Sequence variants of a minibinder against a Variovorax carboxypeptidase regulatory-like domain protein

The target is a carboxypeptidase regulatory-like domain-containing protein from Variovorax, and the sequence used may represent a single domain. Its modelled binding site consists mostly of loops, with additional residues from helix and strand.

Target sequence: MHTSFQSLLLRGAVVCACAAAPWMAQSQSVDATAMPAMKVQGSARFACGGIGSDESTAMRAAMKDHPLSLLFARADGAYLAEIAVTIKDANGATALAMRASGPVCLIDLPAGRYTVEAATEGMTKSQTVTLGRGSKTADFRF

Starting design, a 69-residue helical minibinder: MTEEELFKLLYADFQQNAPDEYPNKISESVFKAAVERSYAVMLAKGIPDEEAYPWLENQMRKIFDLPPQ

This is the structural model for those sequences.
Amino acid sequence: MHTSFQSLLLRGAVVCACAAAPWMAQSQSVDATAMPAMKVQGSARFACGGIGSDESTAMRAAMKDHPLSLLFARADGAYLAEIAVTIKDANGATALAMRASGPVCLIDLPAGRYTVEAATEGMTKSQTVTLGRGSKTADFRF
Amino acid sequence: MTEEELFKLLYADFQQNAPDEYPNKISESVFKAAVERSYAVMLAKGIPDEEAYPWLENQMRKIFDLPPQ
Repeated sequence: MHTSFQSLLLRGAVVCACAAAPWMAQSQSVDATAMPAMKVQGSARFACGGIGSDESTAMRAAMKDHPLSLLFARADGAYLAEIAVTIKDANGATALAMRASGPVCLIDLPAGRYTVEAATEGMTKSQTVTLGRGSKTADFRF
Repeated sequence: MTEEELFKLLYADFQQNAPDEYPNKISESVFKAAVERSYAVMLAKGIPDEEAYPWLENQMRKIFDLPPQ
């Protein structure tokens, strides 16, 4: 973790002008690398995960960039995975149906009113959300 | 050992020995998802069968932020 080569100098704007790392540090899309890839189903795009602190941190930081985020936990606070998720639009048509592989999902859907149903451990919970120009989080407790 | 056998052993050990000092409760479903993901990586890396259990245990410690021991 430590390198002592820098310890002797002097420093001065040396980070060499970052020029030494323009390609390495610039445009490296770390965000895309730190999270599961988005999948597509009809007009929905989604990614689920959040297993472990690194992935959870990255996905939580990305929530502001997605219209809808889902969180799943037991009433005692334990996070849950393998949640059966069904999202229906205002007409009752299925907009997304999938099994969430982790406690956090990031979901892109067109603006509109949706009913999100989440089922696990023999329980089913649902919430209504209205998506527009911001981000919404639906927290499911089982 | 199969993936399911490895999961059962890893989870039983985790339930018996999980430190009380860790802040998160890790459900069976989250633990299982972590094992399944790590098992696929194990196969892709060619980890030998006799090293599977300790390798997977180390992955669980890394994923769930447990101290290396």

In the starting complex, binder residues Ser27, Ser29 and Val30 lie along the target loop from Tyr79 to Ala81. Binder Glu36 and Arg37 face target Glu82 and Glu55, respectively, while binder Ile63, Phe64 and Asp65 meet the target around Ile51 and Ser53. All structures and binding effects described here are computed predictions, and none has been measured. Each step makes one mutation in the running best, initially the starting design, and is compared with it.

Step 1. Binder Phe64 to Ser, in helix 4, ranks worse and is not kept. The phenylalanine ring rests against target Ile51, whereas the serine variant cannot be placed on the target with confidence. A small polar side chain probably gives up useful hydrophobic packing, although there is no reliable structure to confirm this.

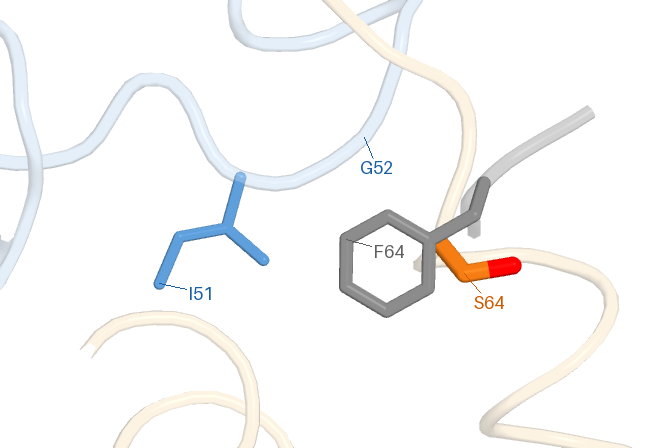
Binder Phe64 to Ser beside target Ile51 and Gly52, with the old side chain in gray, the new one in orange and target residues in blue. In every panel, a dashed line is a polar contact in that particular model; only those that persist from model to model count as bonds in the text.

Step 2. Binder Ser27 to Lys, in the loop before helix 3, ranks far lower, and serine stays. Its hydroxyl hydrogen-bonds to the backbone of target Tyr79; with lysine, the binding geometry is uncertain. A long, charged side chain is presumably a poor substitute for a short hydroxyl so close to the target's main chain.

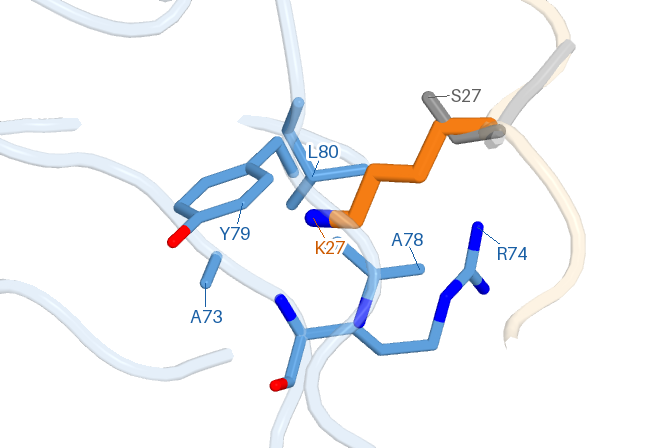
Binder Ser27 to Lys, overlaid on the earlier pose, with target Arg74, Ala78, Tyr79 and Leu80.

Step 3. With binder Lys25 to His, in helix 2, predicted binding is essentially unchanged. Lysine only grazes target Ala78 and Tyr79, while histidine lies against target Gly77 and forms a main-chain hydrogen bond with Tyr79. These closer contacts bring no evident advantage, and the mutation is not carried forward.

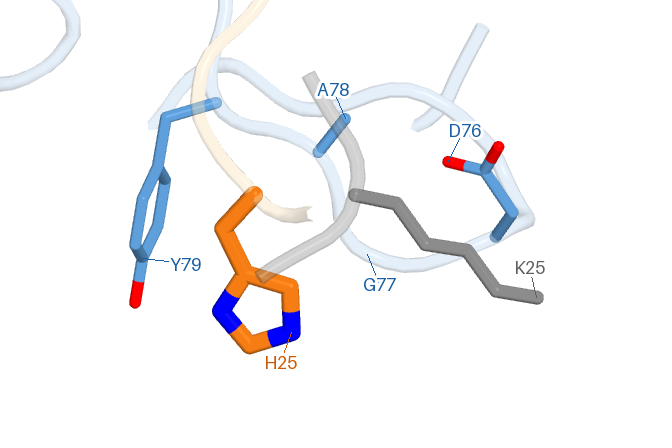
Binder Lys25 to His beside target Asp76, Gly77, Ala78 and Tyr79.

Step 4. Binder Asp65 to Gly, in the loop after helix 4, ranks about the same. Aspartate hydrogen-bonds to target Ser53, and glycine makes no persistent contact. The bond therefore seems to contribute little, as is common for polar contacts that water can replace. The running best retains aspartate.

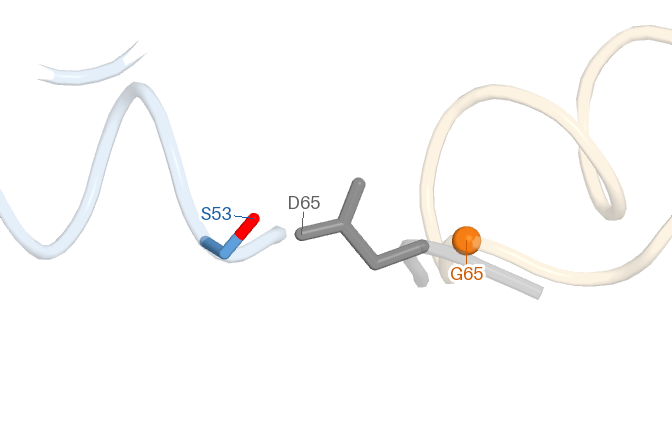
Binder Asp65 to Gly beside target Ser53.

Step 5. Binder Glu36 to Arg, in helix 3, increases predicted affinity and becomes the running best. Glutamate places a negative charge near target Glu82, whereas arginine forms a salt bridge with it, and binder Ala33 now packs against Glu82 as well. Turning repulsion into attraction plausibly outweighs the arginine's proximity to the positively charged target Arg99.

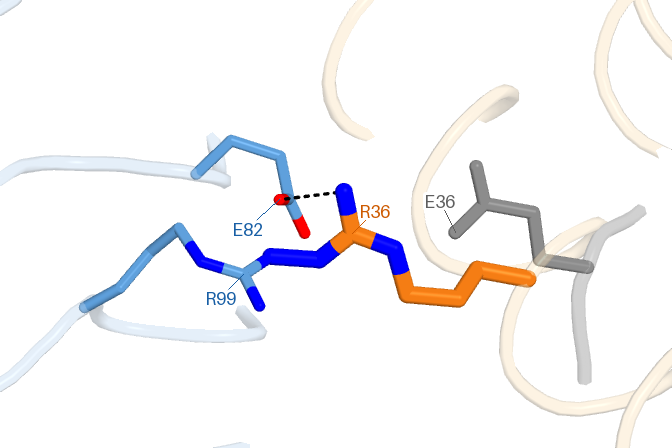
Binder Glu36 to Arg with target Glu82 and Arg99.

Step 6. Binder Asn24 to His, in helix 2, leaves the ranking about level and is not adopted. Asparagine brushes target Arg74 and Ala78, and histidine has no lasting contact with the target. The position appears too peripheral for this exchange to matter.

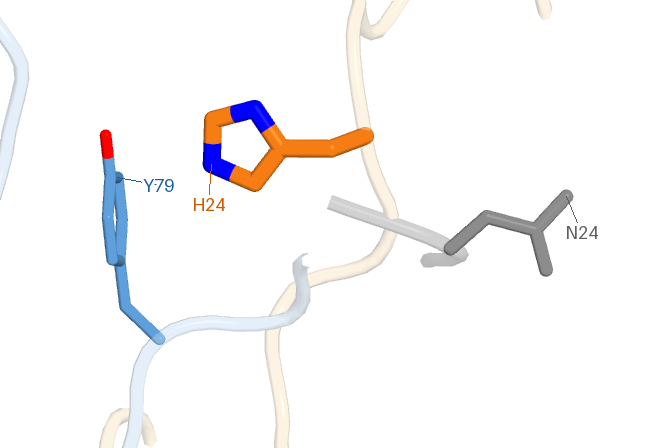
Binder Asn24 to His near target Tyr79, with the earlier binder overlaid on the new pose.

Step 7. For binder Arg37 to Glu, in helix 3, predicted binding is sharply reduced, so arginine remains. Arginine lies against target Ile51 and forms a salt bridge with target Glu55, while the variant yields no dependable model of the complex. Charge reversal would be expected to remove the salt bridge and set two carboxylates against each other.

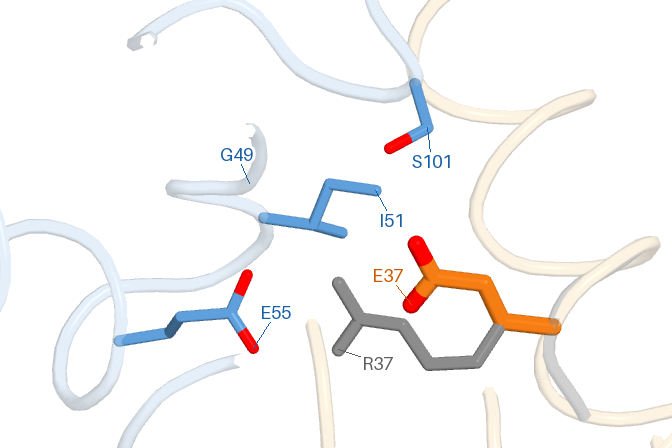
Binder Arg37 to Glu, overlaid on the earlier pose, with target Gly49, Ile51, Glu55 and Ser101.

Step 8. Binder Ala33 to Val, in helix 3, ranks higher and joins Arg36 in the running best. Alanine packs only against target Glu82, but valine also reaches target Ile51. Binder Val30 gains contact with target Ile51 and Pro103, and binder Ile63 gains a main-chain hydrogen bond with target Ser53. Meanwhile, binder Arg36 is no longer close to target Arg99, and binder Phe64 loses its contact with Ile51. The extra methyl groups probably fill space beside Ile51 and help the neighbouring residues settle.

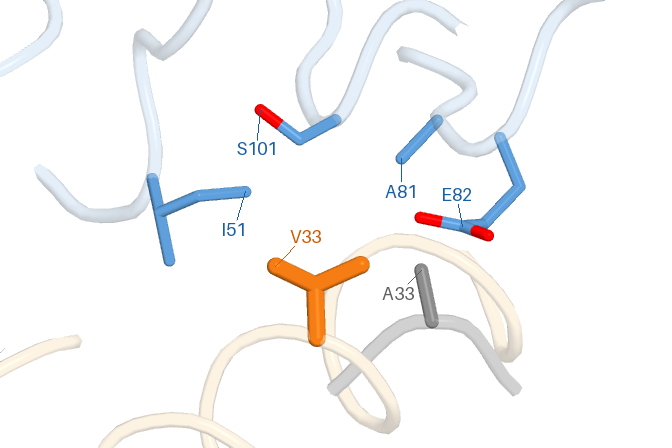
Binder Ala33 to Val among target Ile51, Ala81, Glu82 and Ser101.

Step 9. Binder Lys32 to Arg, in helix 3, leaves predicted affinity about where it was, and lysine is retained. Although the binder shifts on the target, neither side chain engages it consistently. A neutral result is reasonable for an exchange that preserves charge outside the contact surface.

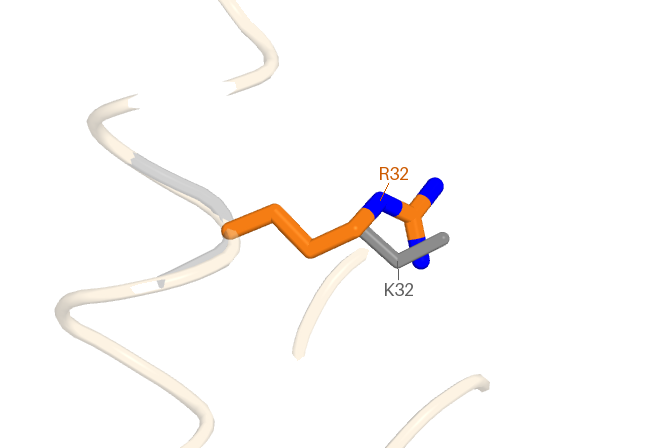
Binder Lys32 to Arg, with the earlier binder overlaid on the new pose and no target residue near enough to draw.

Step 10. With binder Pro23 to Lys, in helix 2, predicted binding is improved, and the mutation is carried forward with Val33 and Arg36. Neither proline nor lysine makes a stable target contact, so direct interactions do not explain the gain. Elsewhere, binder Lys25 and Ser27 gain main-chain hydrogen bonds with target Tyr79, and binder Phe64 again meets target Ile51. Proline restricts backbone geometry, and its removal may let the following segment align better with the target loop.

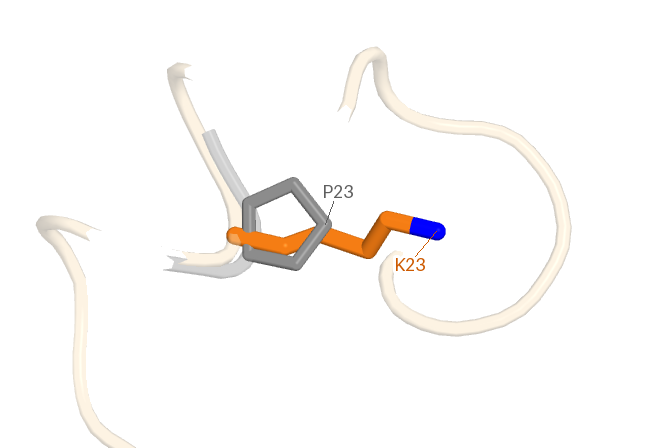
Binder Pro23 to Lys, with no target residue near enough to draw.

Step 11. Binder Arg37 to Phe ranks far worse and is discarded. Phenylalanine keeps neither the salt bridge with target Glu55 nor the packing against target Ile51, and finds no steady replacement. The binder shifts, its Val30 loses contact with target Pro103, and its Asp65 no longer bonds to target Ser53. Hydrophobic bulk apparently cannot stand in for a flexible, positively charged side chain.

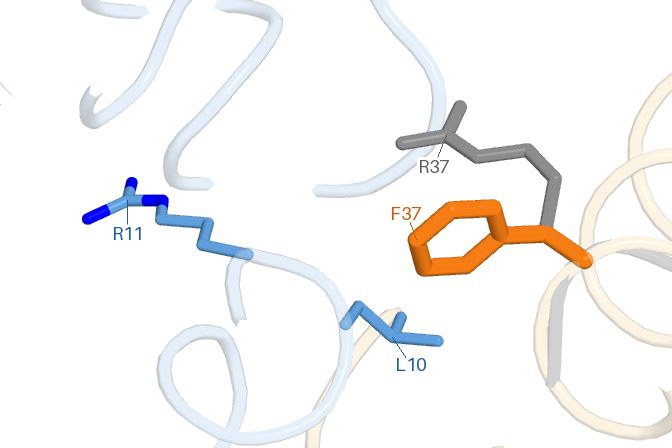
Binder Arg37 to Phe with target Leu10 and Arg11, the earlier binder being overlaid on the new pose.

Step 12. Binder Arg37 to Thr greatly decreases predicted affinity and is not kept. The short, neutral side chain loses arginine's contacts with target Ile51 and Glu55, and binder Val30 again parts from target Pro103. Acidic, aromatic and small polar replacements all rank far lower, which suggests that the position depends on arginine's combination of reach and charge.

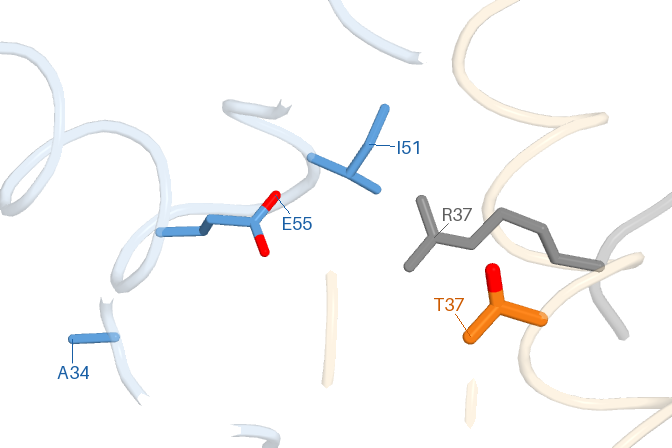
Binder Arg37 to Thr with target Ala34, Ile51 and Glu55.

Step 13. Binder Phe64 to Tyr ranks lower, leaving the running best as it is. Phenylalanine at this stage contacts target Ile51 and Gly52, but tyrosine retains only Gly52. The pose changes, with binder Ile63 also losing Ile51 and binder Val30 gaining target Ala81. Taken with the serine variant, this suggests that the patch prefers a large side chain without a polar hydroxyl.

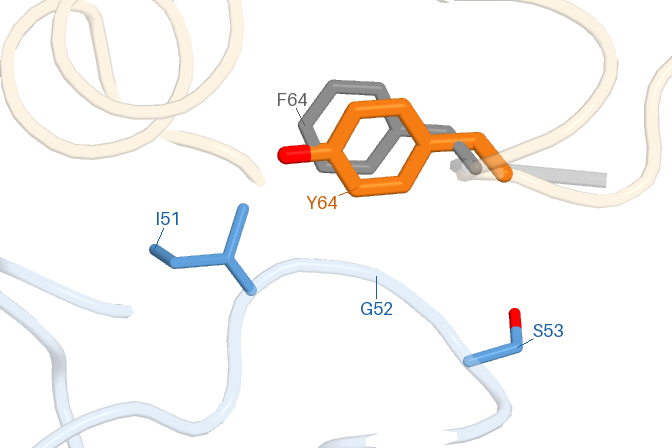
Binder Phe64 to Tyr beside target Ile51, Gly52 and Ser53, with the earlier binder overlaid on the new pose.

Step 14. On reverting binder Val33 to Ala, predicted binding is strongly reduced, and valine stays. Alanine still touches target Glu82 but falls short of target Ile51. Main-chain hydrogen bonds also disappear, from binder Lys25 and Ser27 to target Tyr79 and from binder Ile63 to target Ser53. In agreement with step 8, valine appears to help seat the segments on either side of it.

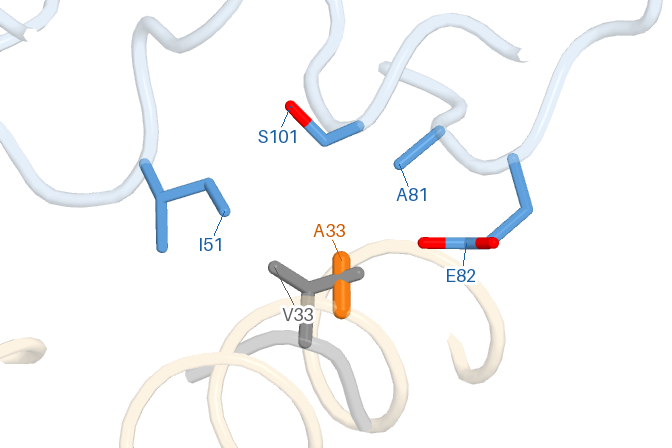
Binder Val33 to Ala among target Ile51, Ala81, Glu82 and Ser101.

Step 15. Binder Ser27 to Met ranks far lower and is set aside. Methionine packs against target Arg74, Ala78, Tyr79 and Leu80, but serine's side-chain and main-chain hydrogen bonds to the Tyr79 backbone are lost. So are the contact of binder Val30 with target Pro103 and the bond from binder Ile63 to target Ser53. As with lysine, a long side chain seems to prevent a close fit, and added packing does not compensate.

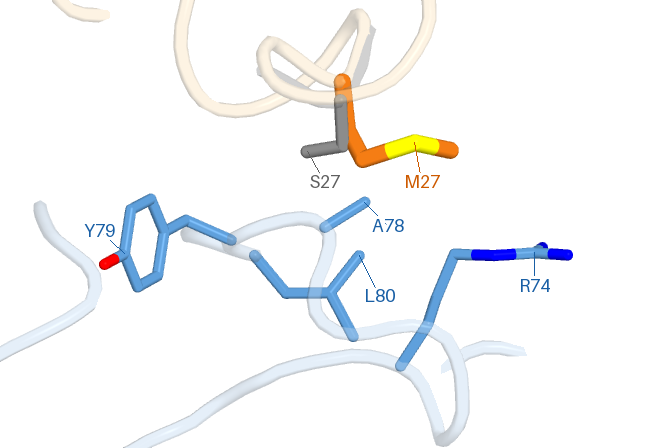
Binder Ser27 to Met beside target Arg74, Ala78, Tyr79 and Leu80.

Step 16. With binder Val30 to Asn, in helix 3, predicted affinity decreases steeply, and valine is retained. Valine nestles against target Tyr79, Leu80 and Pro103, whereas asparagine only skims target Ile51, Tyr79 and Ala81. Binder Asp65 also loses its bond to target Ser53. A polar amide is probably ill suited to this largely nonpolar surface.

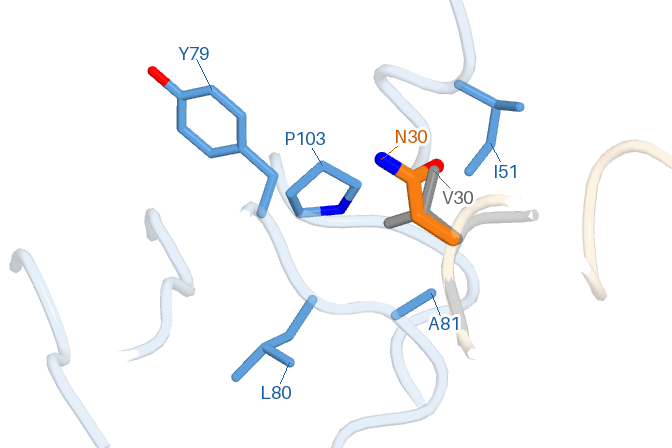
Binder Val30 to Asn among target Ile51, Tyr79, Leu80, Ala81 and Pro103.

Step 17. Binder Val30 to Ile ranks far worse and is not adopted. Isoleucine keeps valine's contacts and adds target Ile51 and Ala81, but the main-chain hydrogen bond between binder Ser27 and target Tyr79 is lost. The extra carbon may hold the binder slightly off the target loop, although the contacts do not fully account for so large an effect.

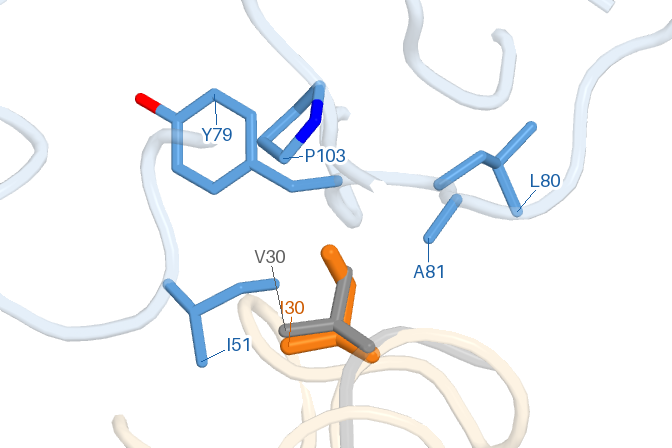
Binder Val30 to Ile among target Ile51, Tyr79, Leu80, Ala81 and Pro103.

The best design overall is that of step 10, which combines Pro23 to Lys, Ala33 to Val and Glu36 to Arg. It ranks far better than the starting design, and its interface is predicted with confidence.

Final sequence: MTEEELFKLLYADFQQNAPDEYKNKISESVFKVAVRRSYAVMLAKGIPDEEAYPWLENQMRKIFDLPPQ

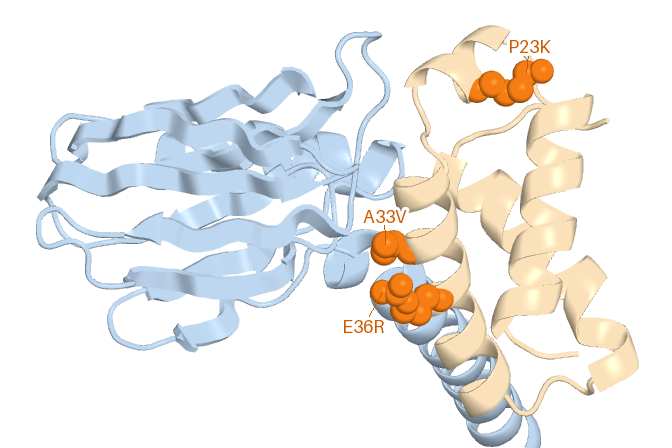
The final complex, with the target in pale blue, the binder in pale orange and the side chains that differ from the start as orange spheres.

The predictions favor a binder that follows the backbone of the target's Tyr79 loop closely, covers target Ile51 with nonpolar groups and offers positive charges to the nearby glutamates. Along the loop, binder Lys25 and Ser27 pair with Tyr79 through the main chain, while the small hydroxyl side chains of binder Ser27 and Ser29 bond to the backbone of target Tyr79 and Ala81, respectively. Lysine is preferred to proline at binder position 23, probably for an indirect reason. Nonpolar packing is best served by valine at binder positions 30 and 33 and phenylalanine at 64, alongside Ile63, which like Ser29 is untested by mutation. Arginine is favored at binder positions 36 and 37, opposite target Glu82 and Glu55.

The substitutions tried at binder positions 24, 25, 32 and 65 make little predicted difference. Within the binder, the predictions disfavor long side chains at 27, a polar or even slightly larger residue at 30, alanine at 33, an acid at 36, loss of arginine at 37 and hydroxyl-bearing replacements at 64. They also disfavor extra packing that comes at the cost of hydrogen bonds to the target's backbone.